A protein surface that mixes greasy side chains, charges and exposed backbone poses a chemical problem: a binder must cover the nonpolar parts while making up for the water it strips from the polar ones. The target here, a bacterial protein containing a 2Fe-2S iron-sulfur cluster binding domain, offers such a surface.

Target: MRVAFRVNDTDEVVEVEPHEVLLDTLRQKLCLSGTKDACREGECGACTVLVDGRPVTSCLYATGLADGRNVETIEGIAEESSTLARALLERGGIQCGFCTPGIVMVLSALLRAVPTPSEEEVRRALAGNLCRCTGYAAIVAAALEAAASRQRS

Starting minibinder, 83 residues: GPPPPTRRELHLAISELLAEDLNIKPERLKIYRDMYDDIREMPGTDDFLRKYVSYDKKTGKPELKNGLTMDEIVKKFEEWKNQ

Nothing here is measured; all structures and binding outcomes are computed predictions. Each design makes one mutation in the incumbent, the best binder so far, and is compared with it.

## Design 1

Binder Asp37, in helix 2, forms a salt bridge with target Arg69. Is Asp37 to Phe a favourable change?

Prediction: No, it is strongly unfavourable, and no reliable bound pose emerges. Phenylalanine cannot balance a positive charge, so the lost ion pair is the likely cost. The start remains the incumbent.

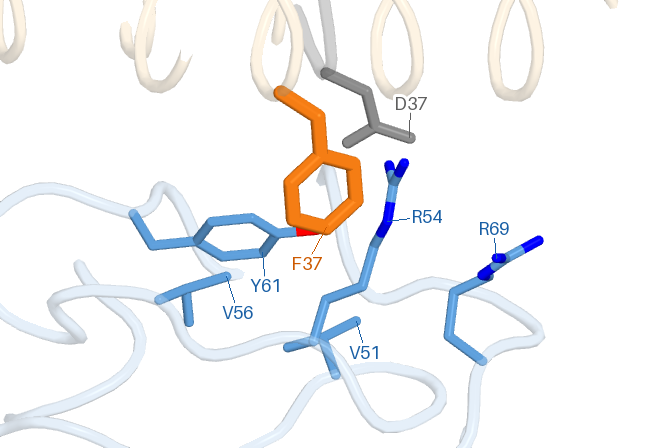
Asp37 to Phe, with the old side chain gray, the new one orange, and target residues including Arg54 and Arg69 blue. Throughout, dashed lines are the polar contacts of just the one model drawn; the discussion ignores those that don't recur across predictions.

## Design 2

Binder Leu22, in helix 1, only grazes target Met1, Gly64 and Leu65. Might the Leu22 to Trp variant bind more poorly?

Prediction: Yes, poorer binding is expected. The binder's placement becomes uncertain, perhaps because the indole ring needs more room than this light contact offers.

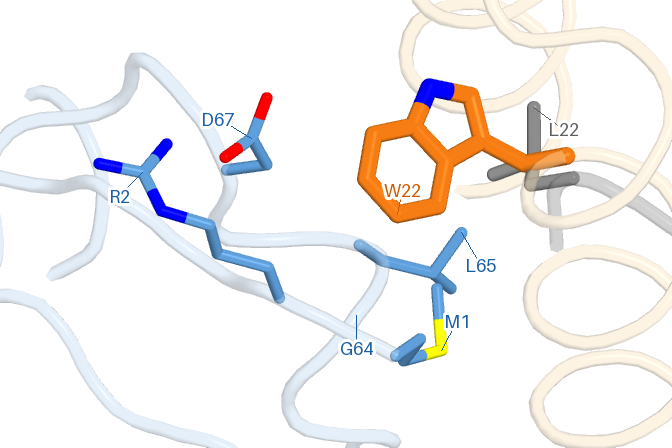
Leu22 to Trp, with target Met1, Gly64 and Leu65.

## Design 3

Binder Tyr36, in helix 2, rests against target Tyr61 and Leu65. Would leaving Tyr36 to Glu off the panel mean missing a better binder?

Prediction: No, modelled binding declines sharply, with no dependable pose. A short, charged side chain is probably a poor substitute for a ring covering aromatic and aliphatic surface.

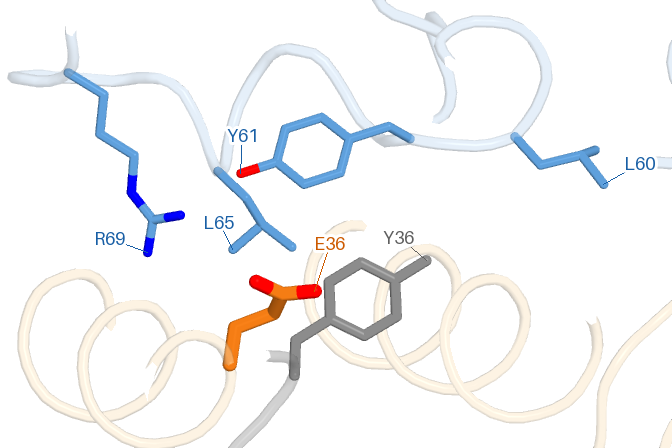
Tyr36 to Glu, with target Tyr61 and Leu65.

## Design 4

Binder Leu12, in helix 1, lies against target Leu60. If the incumbent acquires Leu12 to Tyr, which way does binding move?

Prediction: Downward, most likely. No convincing complex results, and one possible reason is that the larger, rigid ring fits badly beside the target's leucine.

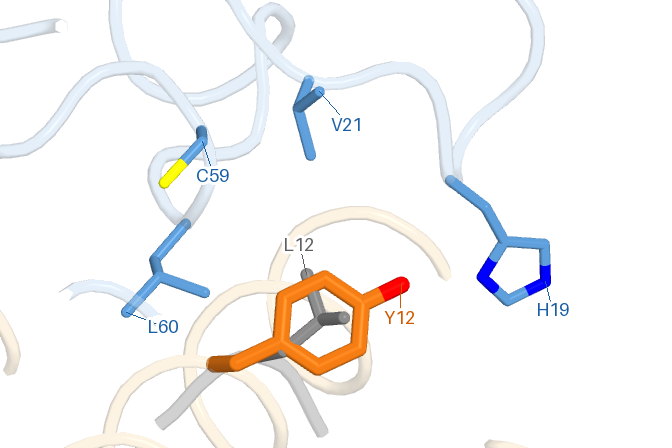
Leu12 to Tyr, with target His19, Val21 and Leu60.

## Design 5

At that same contact with target Leu60, is binder Leu12 to Gln a favourable change?

Prediction: It is about neutral, so leucine stays. Glutamine still meets target Leu60, although binder Asn23 loses touch with target Met1. A flexible, uncharged side chain of similar size apparently suffices.

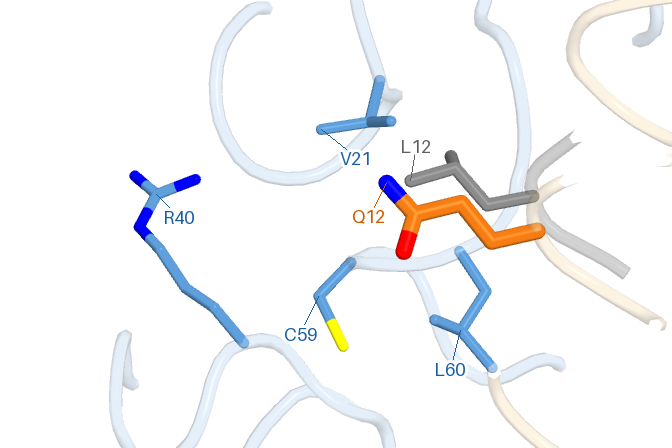
Leu12 to Gln, with target Val21, Cys59 and Leu60.

## Design 6

Binder Arg33, in helix 2, hydrogen-bonds to the backbone of target Asp67 and lies along target Leu65 and Arg69, despite the latter's like charge. Might the Arg33 to Trp variant bind more poorly?

Prediction: Yes, far poorer binding is expected, and the pose is unresolved. Any relief from repulsion seems outweighed by the loss of arginine's hydrogen bond or by the ring's bulk.

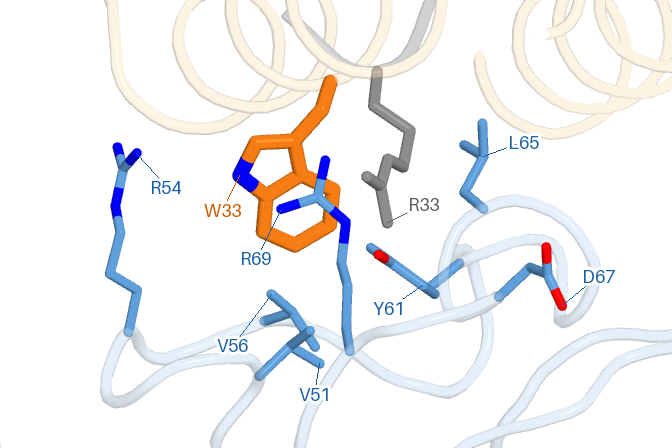
Arg33 to Trp, with target Leu65, Asp67 and Arg69.

## Design 7

Binder Leu12 still sits against target Leu60. Would omitting Leu12 to Glu mean missing a better binder?

Prediction: No, computed binding falls steeply, and the binder cannot be placed reliably. Since the similarly shaped glutamine is tolerated, the likely problem is a charge held against nonpolar surface.

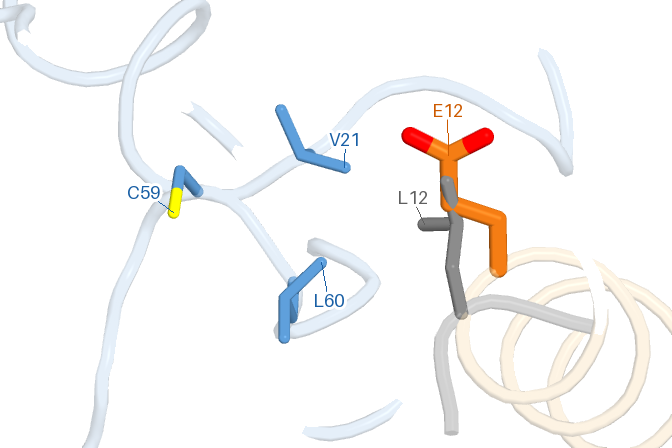
Leu12 to Glu, with target Val21, Cys59 and Leu60.

## Design 8

Binder Arg8, in helix 1, reaches a target loop, hydrogen-bonding to its Arg40 backbone and touching its Glu41. Where would Arg8 to Ile move binding?

Prediction: Most likely downward, with no trustworthy pose. Isoleucine lacks both the reach and the side-chain donors of arginine, so the hold on this loop is presumably lost.

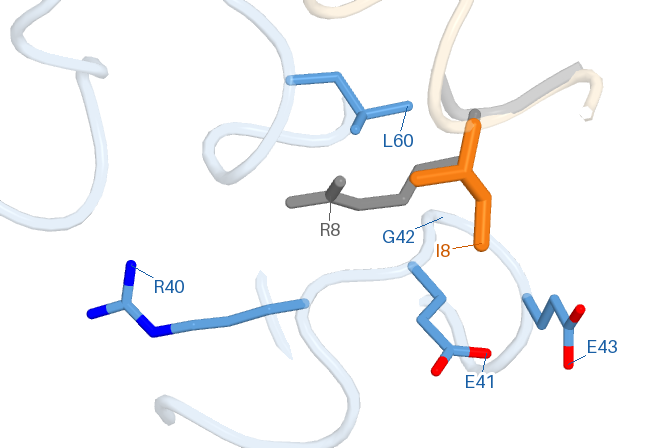
Arg8 to Ile, laid onto the earlier design's pose, with target Arg40, Glu41 and Leu60.

## Design 9

The binder's own Glu41, in helix 2, forms a salt bridge with target Arg54. Does Glu41 to Trp favour binding?

Prediction: No, it is highly unfavourable, and the bound arrangement is unclear. As at binder position 37, an aromatic ring seems unable to replace an acid paired with arginine.

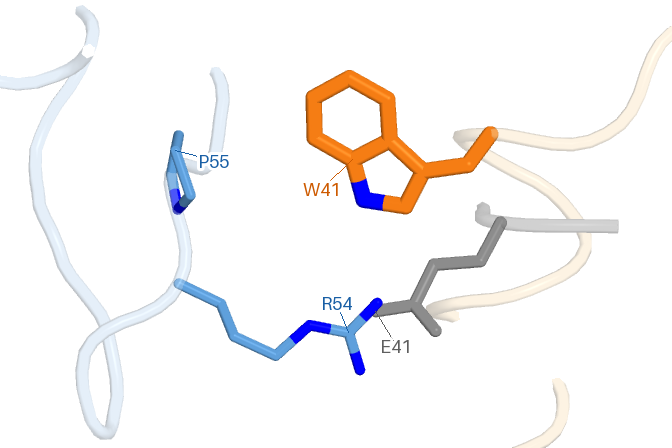
Glu41 to Trp, with target Arg54 and Pro55.

## Design 10

Binder Glu20, in helix 1, touches target Pro18. Should the Glu20 to Ile variant be expected to bind more poorly?

Prediction: No, binding should be similar, and the incumbent stays. Isoleucine also touches the proline, suggesting that this contact does not depend on the acid.

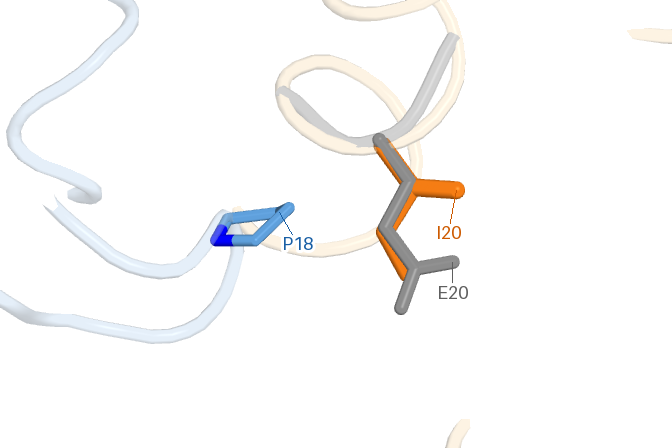
Glu20 to Ile, with target Pro18.

## Design 11

Binder Ser15, in helix 1, hydrogen-bonds to the backbone of target Leu60 and Ala62. Would a panel without Ser15 to Val miss a better binder?

Prediction: No, expected binding is much weaker, with no well-defined pose. Valine removes the hydroxyl and adds a branch, probably a poor fit so close to the target's backbone.

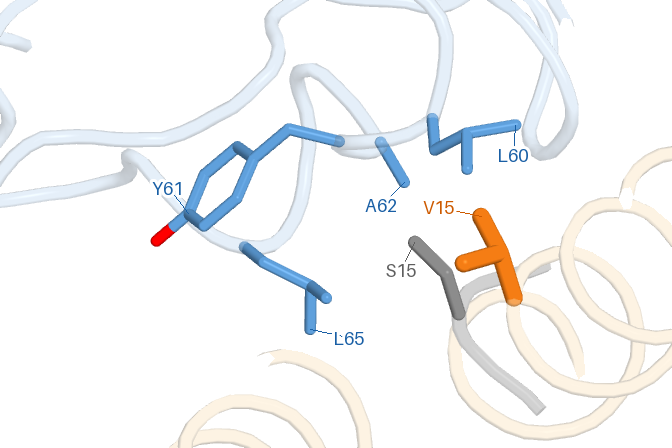
Ser15 to Val, with target Leu60, Tyr61 and Ala62.

## Design 12

Binder Ala19, in helix 1, sits against target Pro18. If the incumbent takes on Ala19 to Leu, where does binding go?

Prediction: Probably nowhere, so alanine stays. The pose shifts, and leucine meets target His19, Val21 and Ala62. Binder Arg8 leaves target Glu41 and gains hydrogen bonds to the backbone of target Gly42 and Gly128, while binder Ser15 loses its bonds to the target backbone. Gains and losses appear to cancel.

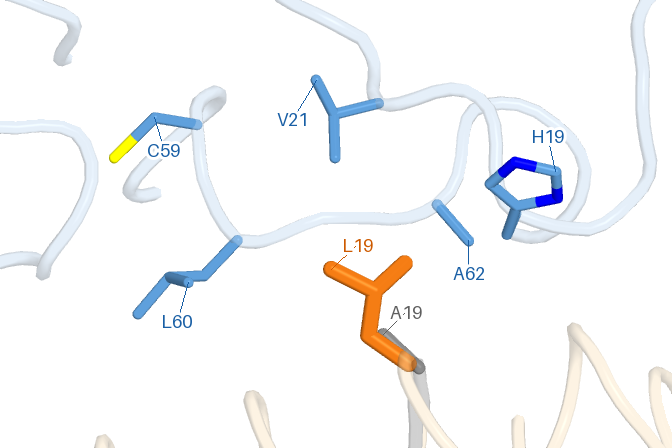
Ala19 to Leu, with the old binder laid onto the new pose beside target His19, Val21 and Ala62.

## Design 13

Binder Lys76, in helix 4, has no consistent contact with the target. Is Lys76 to Leu a favourable change?

Prediction: No, it is unfavourable, and the pose becomes doubtful. Interface contacts do not explain this result.

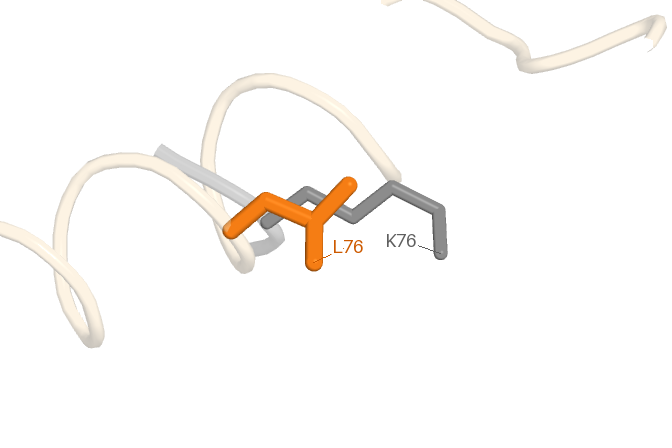
Lys76 to Leu, with no target residue near enough to draw.

## Design 14

Binder Glu20 still rests on target Pro18. Might the Glu20 to Arg variant bind more poorly?

Prediction: No, it should bind better, and it becomes the incumbent. Arginine only brushes the proline, so direct contact does not explain the gain. Because isoleucine changes little, adding positive charge may matter more than removing the acid.

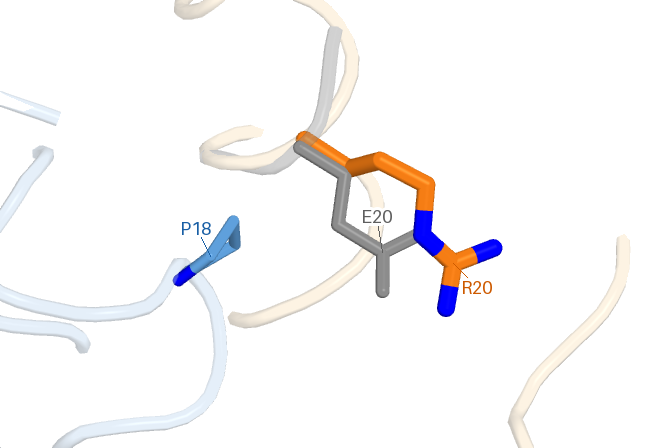
Glu20 to Arg, with target Pro18.

## Design 15

Binder Glu16, in helix 1, lies against target His19. Would skipping Glu16 to Leu mean missing a better binder?

Prediction: Yes, modelled binding is far better, and Leu16 joins Arg20 in the incumbent. Leucine keeps the histidine contact, while binder Ala19 eases off target Pro18. A nonpolar side chain can probably cover the ring without the cost of stripping water from a charge.

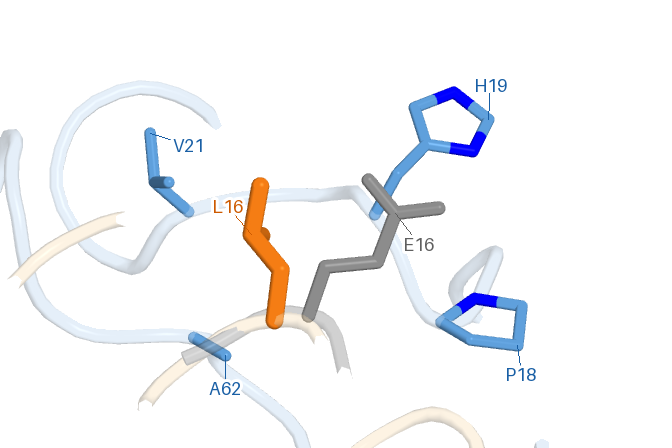
Glu16 to Leu, with target Pro18, His19 and Val21.

## Design 16

Binder Ala19 now only skims target Met1, Pro18, Ala62 and Leu65. In which direction would Ala19 to Thr move binding?

Prediction: Steeply downward, most likely. Threonine meets target Gly64, but binder Asn23 parts from target Met1, and binder Arg40 loses a hydrogen bond to the backbone of target Pro55. Since the larger leucine is tolerated in the starting design, polarity or branching next to the backbone may matter more than size.

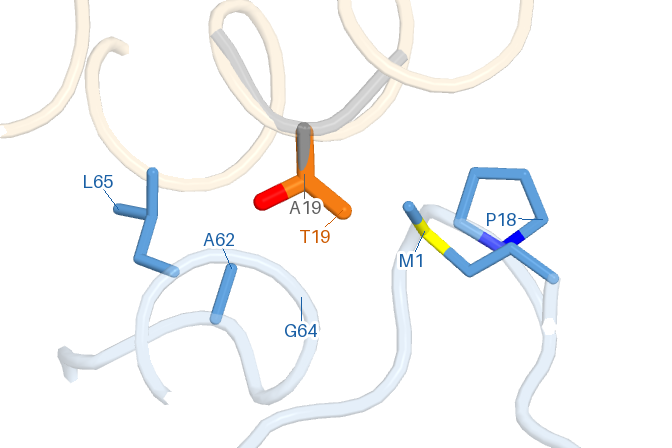
Ala19 to Thr, with target Met1, Pro18 and Gly64.

## Design 17

Binder Arg33 still contacts target Leu65 and Arg69 and bonds to the backbone of target Asp67. Is Arg33 to Ile a favourable change?

Prediction: No, it is very unfavourable. Isoleucine keeps the packing but loses the hydrogen bond, and binder Arg8 loses contact with target Leu60. Together with the tryptophan result, this suggests that the bond is worth having two positive charges close together.

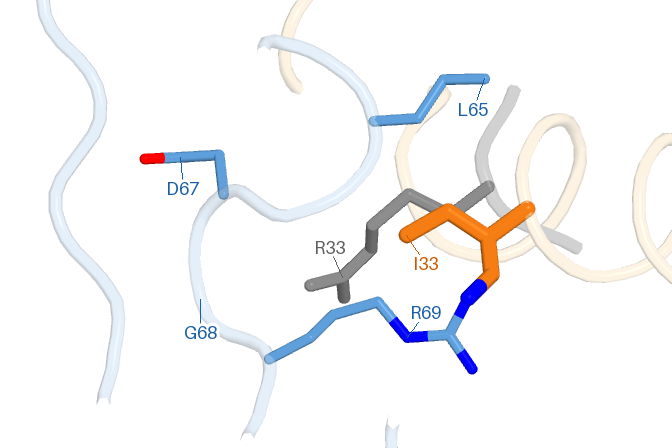
Arg33 to Ile, with target Leu65, Asp67 and Arg69.

## Design 18

Binder Asn23, in helix 1, touches target Met1 and Pro18. Is poorer binding to be expected from Asn23 to Ile?

Prediction: Yes, much poorer binding is expected, and no credible pose remains. The nonpolar neighbours offer no obvious explanation, though isoleucine's branched shape may suit the local backbone badly.

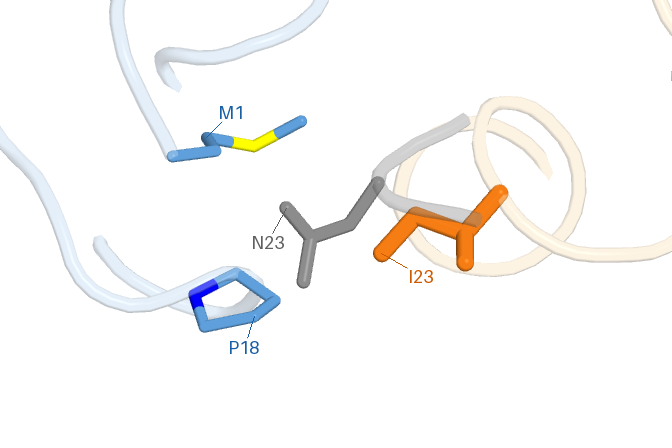
Asn23 to Ile, with target Met1 and Pro18.

## Design 19

Binder Leu16 covers target His19. Would leaving out Leu16 to Lys mean missing a better binder?

Prediction: No, computed binding drops sharply, so leucine stays. Lysine still meets the histidine, as binder Arg20 now does, but binder Leu18 loses contact with target Leu65. With glutamate and lysine both far behind leucine, this position seems to disfavour either charge.

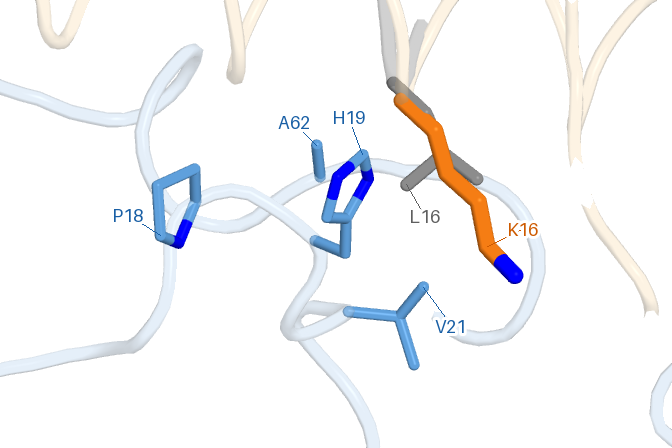
Leu16 to Lys, with target Pro18, His19 and Val21.

## What the target wants

The best design in the series carries Glu20 to Arg and Glu16 to Leu. It has a confidently modelled interface and is predicted to bind far better than the start.

Final design: GPPPPTRRELHLAISLLLARDLNIKPERLKIYRDMYDDIREMPGTDDFLRKYVSYDKKTGKPELKNGLTMDEIVKKFEEWKNQ

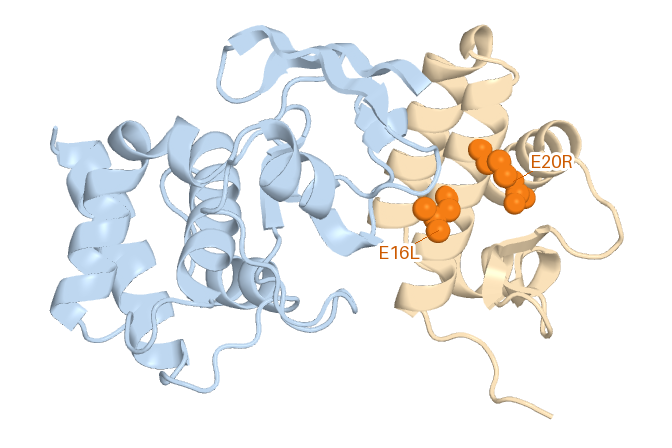
The whole final complex, with the target pale blue, the binder pale orange, and binder Leu16 and Arg20 as orange spheres.

Binder helices 1 and 2 carry the interface. On helix 1, the predictions favour nonpolar Leu16 against target His19 and a medium-sized, uncharged residue at position 12 against target Leu60. They also favour Arg8 and the small Ser15 for hydrogen bonds to the target backbone, and Leu22 and Asn23 beside target Met1. Arginine is preferred at binder position 20, for reasons the contacts leave open.

On helix 2, the predictions favour aromatic Tyr36 over target Tyr61 and Leu65, Arg33 reaching the backbone of target Asp67, and acids at positions 37 and 41 facing the patch formed by target Arg54 and Arg69.

In the binder, they argue against charge at position 16, an acid at 12 or 36, large rings at 12 or 22, threonine at 19, isoleucine at 23 and leucine at the distant position 76. Added nonpolar character is predicted to pay off beside target His19, but it costs binding at every position tried where the mutated side chain gives up a salt bridge or a hydrogen bond to the target backbone.